# Mutating a minibinder against 4a-hydroxytetrahydrobiopterin dehydratase

The target is 4a-hydroxytetrahydrobiopterin dehydratase from an unclassified Rhodobacter.

Target sequence: MSDQSFSSTICEACTIGAPSATPDELERFLALHSDWKLQAADDYRFLTRAYRFKNYAQALVFTNQVSAIAEAENHHPEITLAYGKATVQWWSHKIKNIHLSDLVFAARTDDIYQTLTIPKV

Starting binder: GPPAIVRIFQEDGEWVYRINLKVAKEYYGLSDEEAKEAAEAFAREALRLTGRKYEADFKQLDDDNYEIRIRFIPQ

The two are predicted to dock like this:
């Protein structure tokens, strides 16, 4: 796990009752995916990143592709869309915290973004 | 930044697309019909990519808020 890309990790051990991501896993993820921020709400922690796009159409394509991987694996982010911007939050509701699966899916969200044409203005 | 037009989240086992029709009109120049059509096409494309069977419910919550709720059917 420590040598592998988060995005390519198969999360077969992601089950109810699994522990939160370790400090080392979080530190490694944030070093590799530096546009993500770790934040805390009153009773949970989550990863968040905002993505910028040339226009609303590109933000919709991005959001559709993230939604598709979320549904395929039954692991859902929160996504907020505005003109030219999508904000994605990953966290595991059952533990109210960040699990390895959230790191995996956050990295896959970055891969989707990198595959799309990044707006230049 | 520009205000959010769509919020996408899971609630009560449903995948929810909530559209702010007022923002769509005031900031993006979309009529209610254009915003609803775009949101429905957007959700339909996302659902097509999953390949899963689903039920969809379409609701006007109030004058400013339109909602698409998706419940996937176990296979």

All structures and outcomes here were computed rather than measured, so they are plausible but untested predictions.

1. I8Q + F9L + E45S gave a predicted loss against the starting design, which remained the template. Binder Ile8 had shared a backbone hydrogen bond with target Ile79, while Phe9 and Glu45 only grazed the target. The variant could not be placed reliably, leaving the cause open.

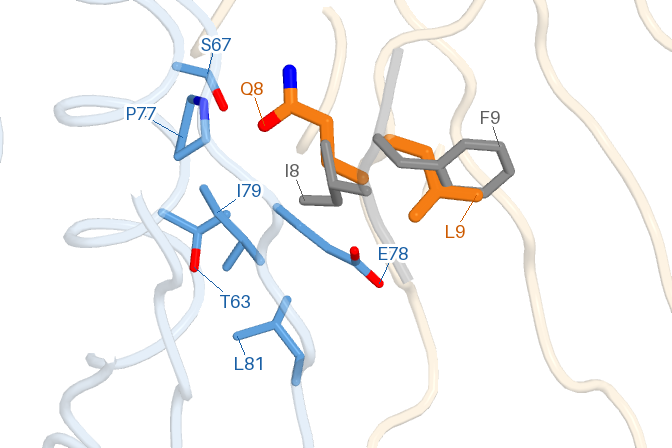
I8Q and F9L on the earlier pose near target Pro77, Glu78 and Ile79, with old side chains gray, new ones orange and target residues blue. Here and below, any dashes link polar atoms that lie close in one sampled model; the discussion ignores those that don't recur across predictions.

2. With W15D + Y17K + A46V, predicted binding was reduced. Binder Trp15 had rested against target Ser67 and His76, Ala46 against Asn64, and Tyr17 had brushed Ser67. Putting charges in place of aromatic rings may have been costly, but no dependable pose emerged to show it.

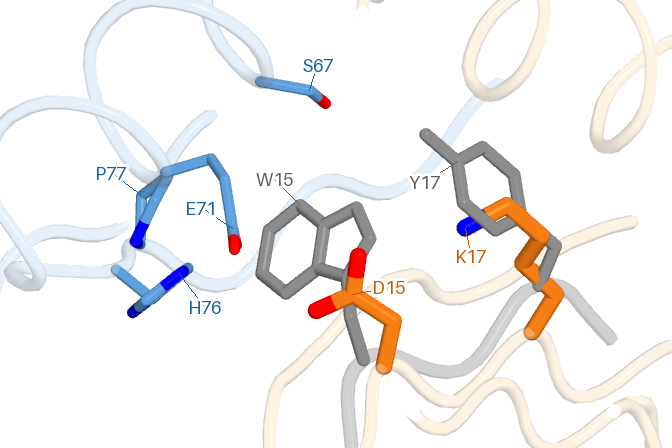
W15D and Y17K near target Ser67, Glu71 and His76.

3. W15L + E33K + T50S left predicted binding essentially unchanged, and the template stayed. Binder Leu15 lost target Ser67 and hardly reached His76, Ser50 kept threonine's contact with Glu71, and position 33 remained outside the interface. Tryptophan was apparently dispensable in this combination.

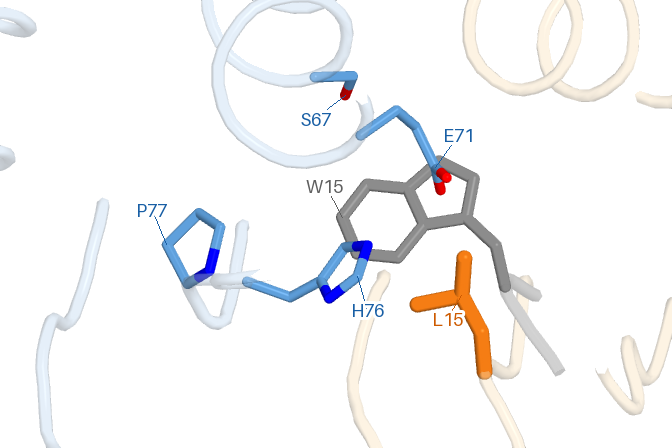
W15L near target Ser67 and His76.

4. V6I + R7K + Q10F + D32I came out ahead in the prediction and became the template. Binder Ile6 kept the backbone hydrogen bond and packing with target Leu81, and Lys7 kept the salt bridge to Glu78. Phe10 gave up glutamine's hydrogen bond to His76 but still lay against it, while position 32 made no lasting contact. Extra nonpolar surface may have helped, though no mutation was isolated.

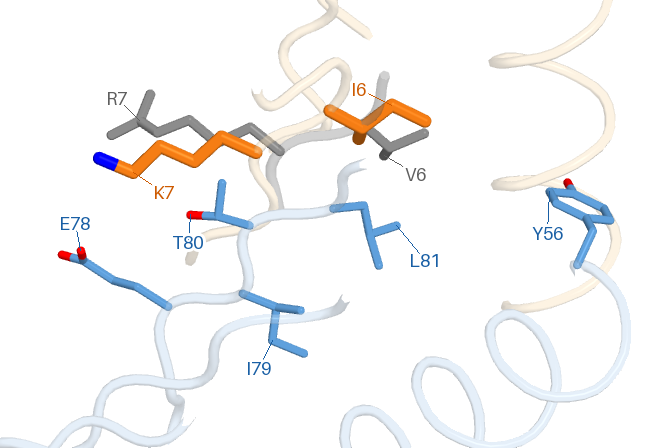
V6I and R7K near target Glu78, Thr80 and Leu81.

5. P3L + W15Y + Y28V + A46H was expected to be a weaker binder and was dropped. Binder Val28 lost tyrosine's packing and hydrogen bond with target Tyr83, Tyr15 no longer covered Ser67 and Ala70, and Leu3 stayed peripheral. His46 reached Thr63, Asn64 and Ser67, even hydrogen-bonding to the serine, so new contacts did not guarantee a better design.

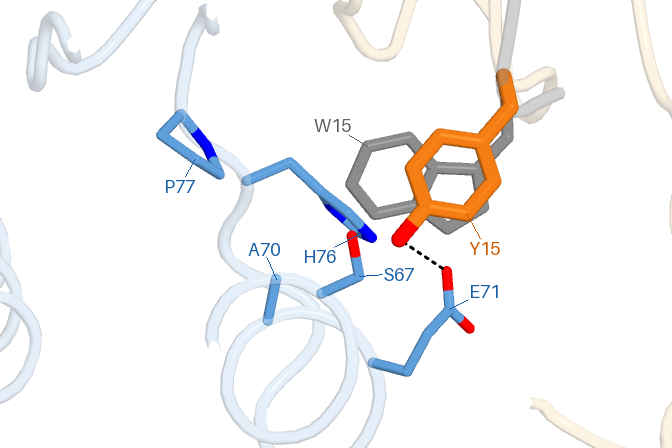
W15Y near target Ser67, Ala70, Glu71 and His76.

6. A large predicted loss followed I6Y + F10Q + F42Y, which was discarded. The model found no convincing placement for it. In the template, binder Phe10 met target His76, Ile6 met Leu81, and Phe42 sat among Tyr56, Leu60 and Leu81. Gln10 merely restored the starting residue, so I suspect the tyrosines were too bulky or polar for that hydrophobic patch.

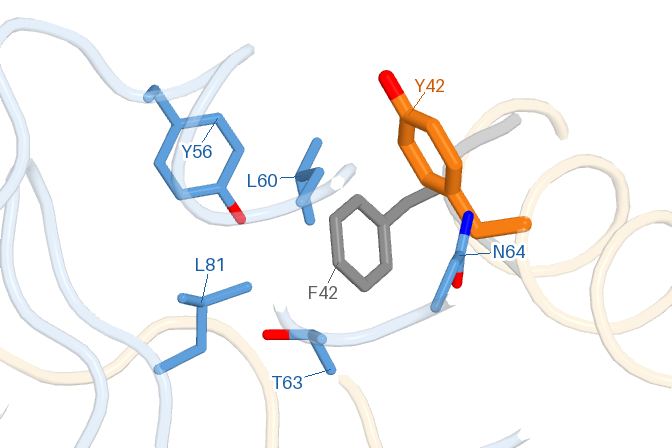
F42Y near target Tyr56, Leu60 and Leu81.

7. I5S + K7R + I8V fell behind the template in the prediction. The backbone hydrogen bonds survived, binder Ser5 added a hydrogen bond to target Tyr56, and Arg7 kept the Glu78 salt bridge while touching Thr80. However, Val8 met Thr63 instead of Leu81, and binder Phe42 left Tyr56. Thinner hydrophobic packing is a possible explanation.

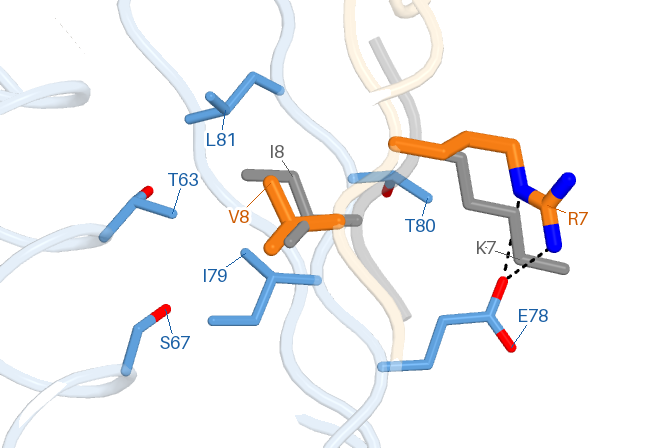
I8V and K7R near target Thr63, Glu78, Thr80 and Leu81.

8. E34D produced a large predicted gain and was carried forward as the template. Neither side chain held a contact with the target, yet the pose shifted. Binder Phe42 left target Tyr56, Leu60 and Leu81, Trp15 gained packing with Glu71 and Pro77, and Ile5 reached Ala82. The contacts do not explain why a slightly shorter acid had this effect.

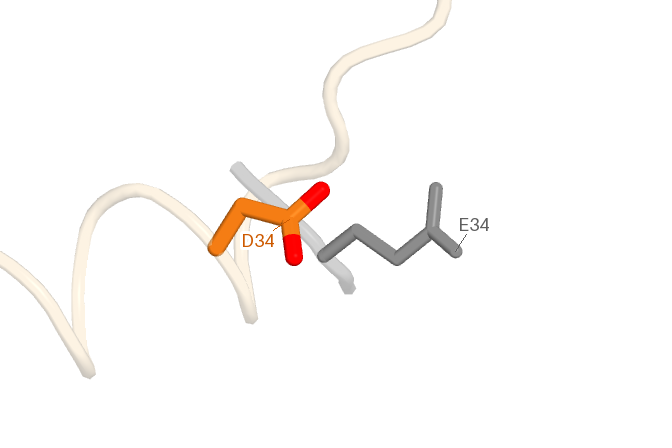
E34D with the old binder laid onto the new pose and no target residue close enough to draw.

9. F10Y made no real difference to predicted binding and was not kept. Either ring at binder position 10 lay against target His76, and the added hydroxyl gained no new partner.

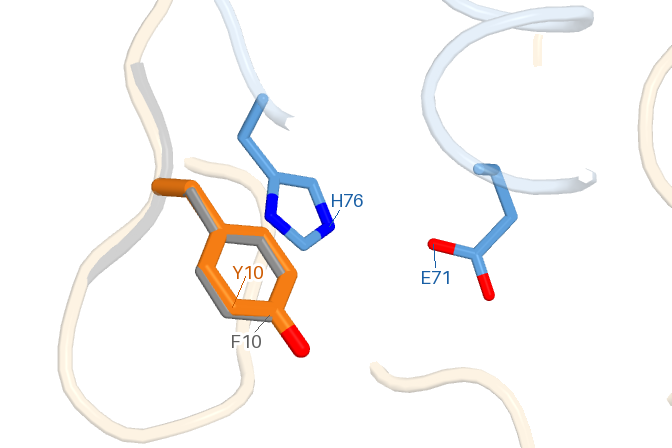
F10Y near target Glu71 and His76.

10. Y17W + N20D + K22R improved predicted binding and became the template. Binder Tyr17 had hydrogen-bonded to target Asn64, whereas Trp17 leaned on Leu60, a natural partner for a broad nonpolar ring. Positions 20 and 22 stayed clear of the interface. That makes tryptophan the likeliest contributor, although it was not tested alone.

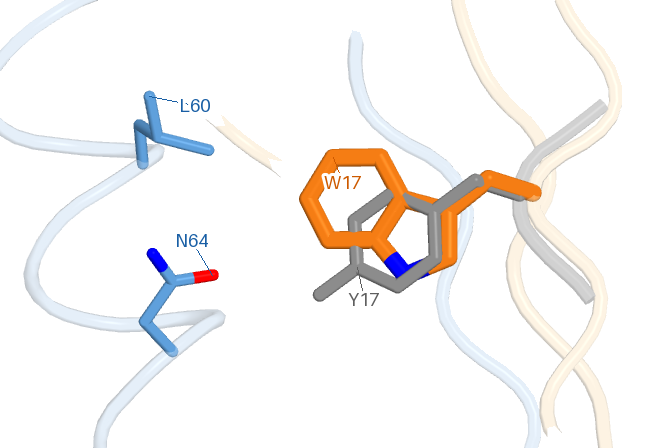
Y17W near target Leu60 and Asn64.

11. For K7F the prediction was about level, so lysine stayed. By now binder Lys7 only skimmed target Glu78, Ile79 and Thr80, with no salt bridge left to lose. Phe7 settled against Thr80 without evident benefit.

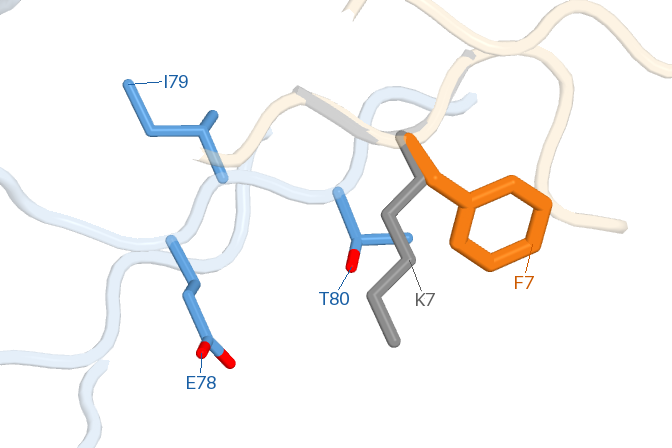
K7F near target Glu78, Ile79 and Thr80.

12. F9M + E45H + L49S was expected to be a much weaker binder and was set aside. Binder Glu45 and Leu49 had both covered target Ala68, and neither replacement did. His45 only brushed Leu60, Ser49 hydrogen-bonded to Asn64, and Met9 touched Glu78. Binder Trp17 also lost Leu60. Uncovering Ala68 may have unseated the binder's helix.

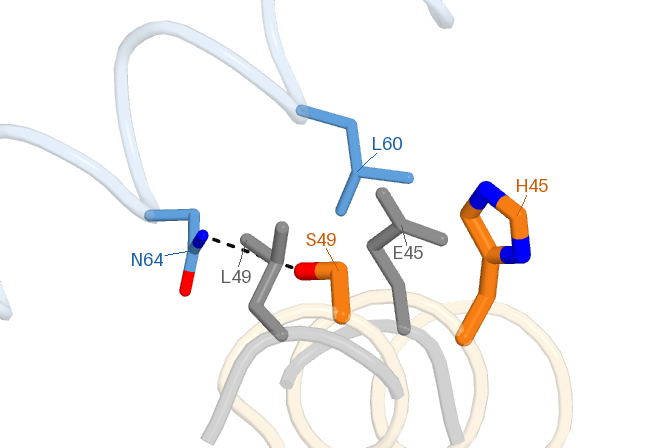
L49S and E45H near target Leu60 and Asn64, with the old binder laid onto the new pose.

13. Predicted binding dropped sharply with L30I + F42K + F72Y, and the template stood. Binder Phe42 had been lying across target Asn64, Ser67 and Ala68, but Lys42 met Leu60 instead. Ile30 lost Tyr56, while Tyr72 preserved the Glu71 contact. A flexible, charged chain seems a poor substitute for the ring at 42, though the other mutations may share the blame.

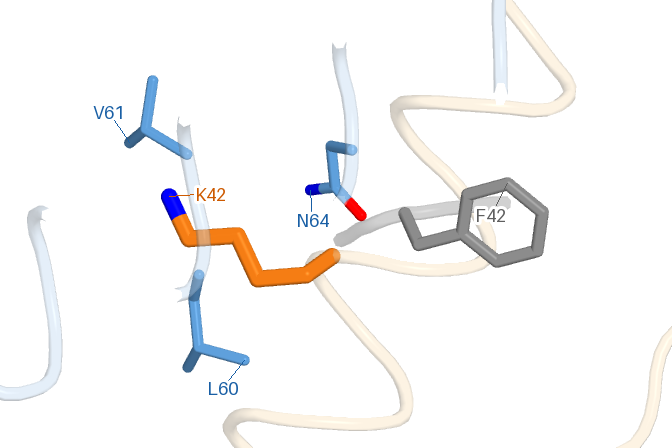
F42K near target Leu60, Val61 and Asn64, with the old binder laid onto the new pose.

14. K36R was neutral in the prediction and was not adopted. The swap kept the positive charge at a binder position that had no persistent target contact before or after.

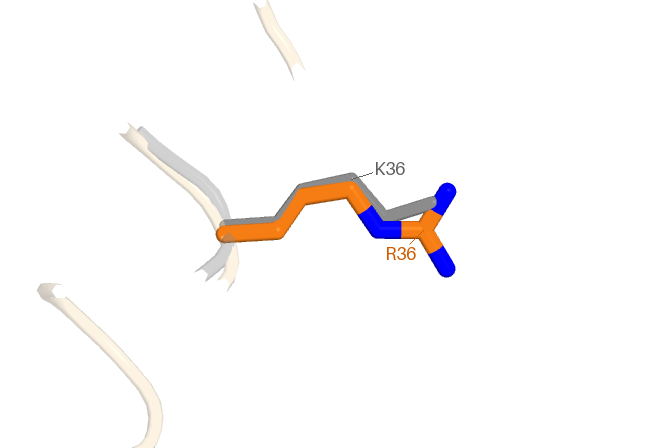
K36R, with no target residue close enough to draw.

15. I6R + F10H + F42Y + F72L came out far behind in the prediction and was dropped. Binder Arg6 lost both the packing and the backbone pairing with target Leu81, hydrogen-bonding to Thr80 instead. Tyr42 lost Ala68 and only skimmed Asn64 and Ser67. His10 and Leu72 kept their respective partners, His76 and Glu71, which points toward positions 6 and 42 without separating them.

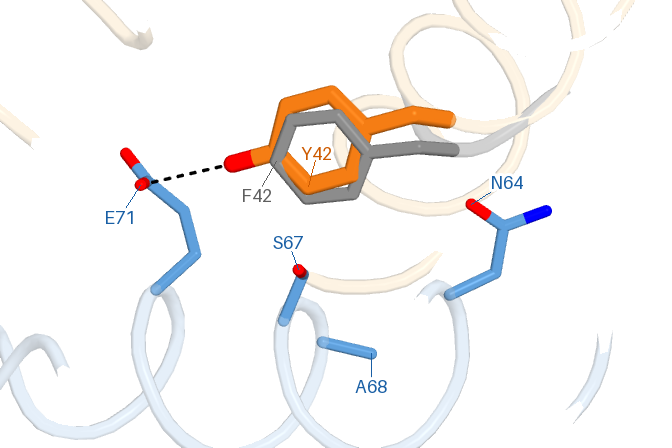
F42Y near target Asn64, Ser67 and Ala68.

16. L49D alone caused a large predicted loss, so leucine was retained. Binder Leu49 had covered target Ala68, whereas Asp49 made no lasting contact, and binder Phe42 and Glu45 lost Ala68 too. An alanine methyl offers a carboxylate nothing in return for shedding water. Together with the earlier serine variant, this suggests that position 49 needs a hydrophobic side chain.

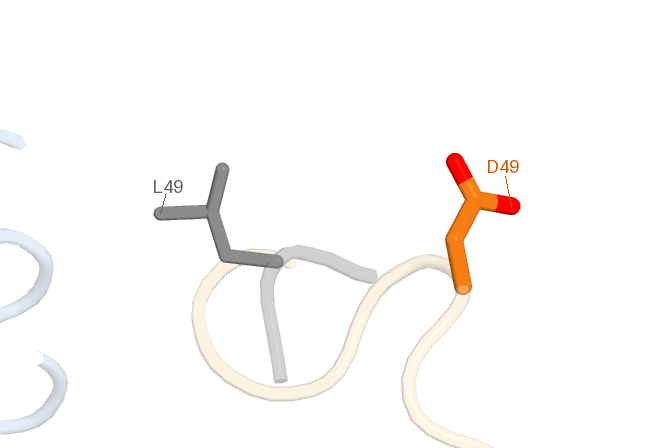
L49D with the old binder laid onto the new pose and no target residue close enough to draw.

17. With F42H, predicted binding was greatly reduced, and phenylalanine stayed. Binder His42 held target Ser67 but lost Asn64 and Ala68. Histidine is smaller and more polar, and tyrosine and lysine had also appeared only in losing variants, so the site probably favors a fully nonpolar ring.

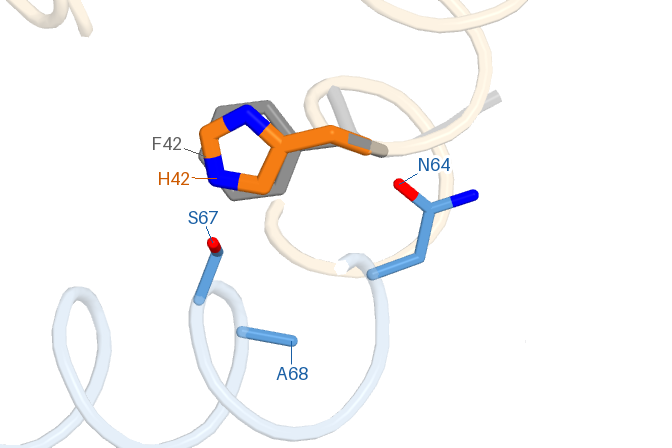
F42H near target Asn64, Ser67 and Ala68.

18. I8L + Y28N + L30I brought no appreciable predicted change and did not replace the template. Binder Leu8 kept the backbone hydrogen bond to target Ile79 and added packing there, Ile30 held Tyr56, and Asn28 lost Tyr83. Either the Tyr83 contact mattered little or gains elsewhere offset it.

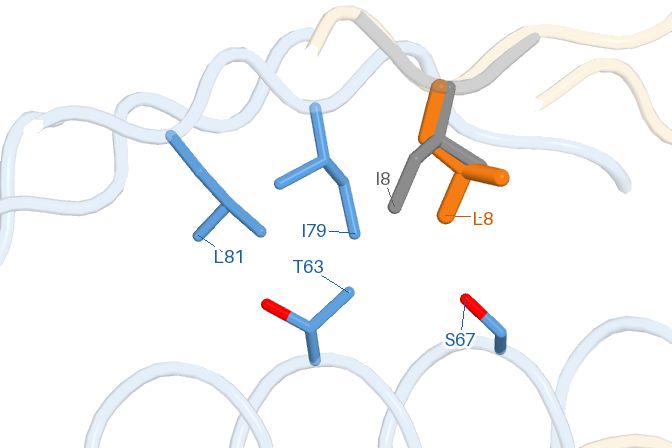
I8L near target Ile79 and Leu81.

The best design was variant 10, carrying V6I + R7K + Q10F + Y17W + N20D + K22R + D32I + E34D. It had a confidently modelled interface and was predicted to bind far better than the start.

Final binder: GPPAIIKIFFEDGEWVWRIDLRVAKEYYGLSIEDAKEAAEAFAREALRLTGRKYEADFKQLDDDNYEIRIRFIPQ

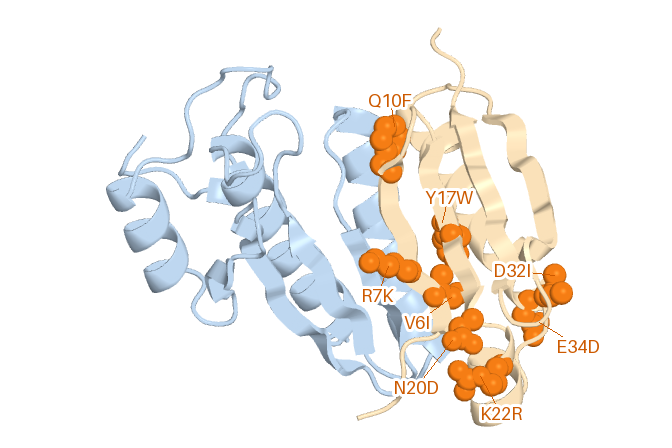
The final complex, with the target pale blue, the binder pale orange and side chains that differ from the start as orange spheres.

For this target, the predictions favor a binder strand paired along one of the target's own, with backbone hydrogen bonds from binder positions 5 and 6 to Leu81 and from 8 to Ile79. Branched hydrophobic side chains suit these positions, and variants with serine at 5, tyrosine or arginine at 6, or glutamine at 8 all fell behind. Binder position 7 accepted lysine or phenylalanine.

They also favor nonpolar cover over the target helix around Ala68. Binder Phe42 and Leu49 have the clearest support, since a single polar replacement at either was very costly. Aromatic binder residues fit nearby: Trp17 against target Leu60, phenylalanine or tyrosine at 10 against His76, and Trp15 across Ser67, Ala70, Glu71, His76 and Pro77, although leucine was tolerated at 15 in an earlier pose. Binder Arg52 supplies a salt bridge to target Glu71, but was never varied.

The models argue against polar or charged side chains at binder positions 42 and 49, and against trading hydrophobic packing for an extra hydrogen bond. They also favor keeping binder Asp34, which gave a large predicted gain without any steady contact with the target.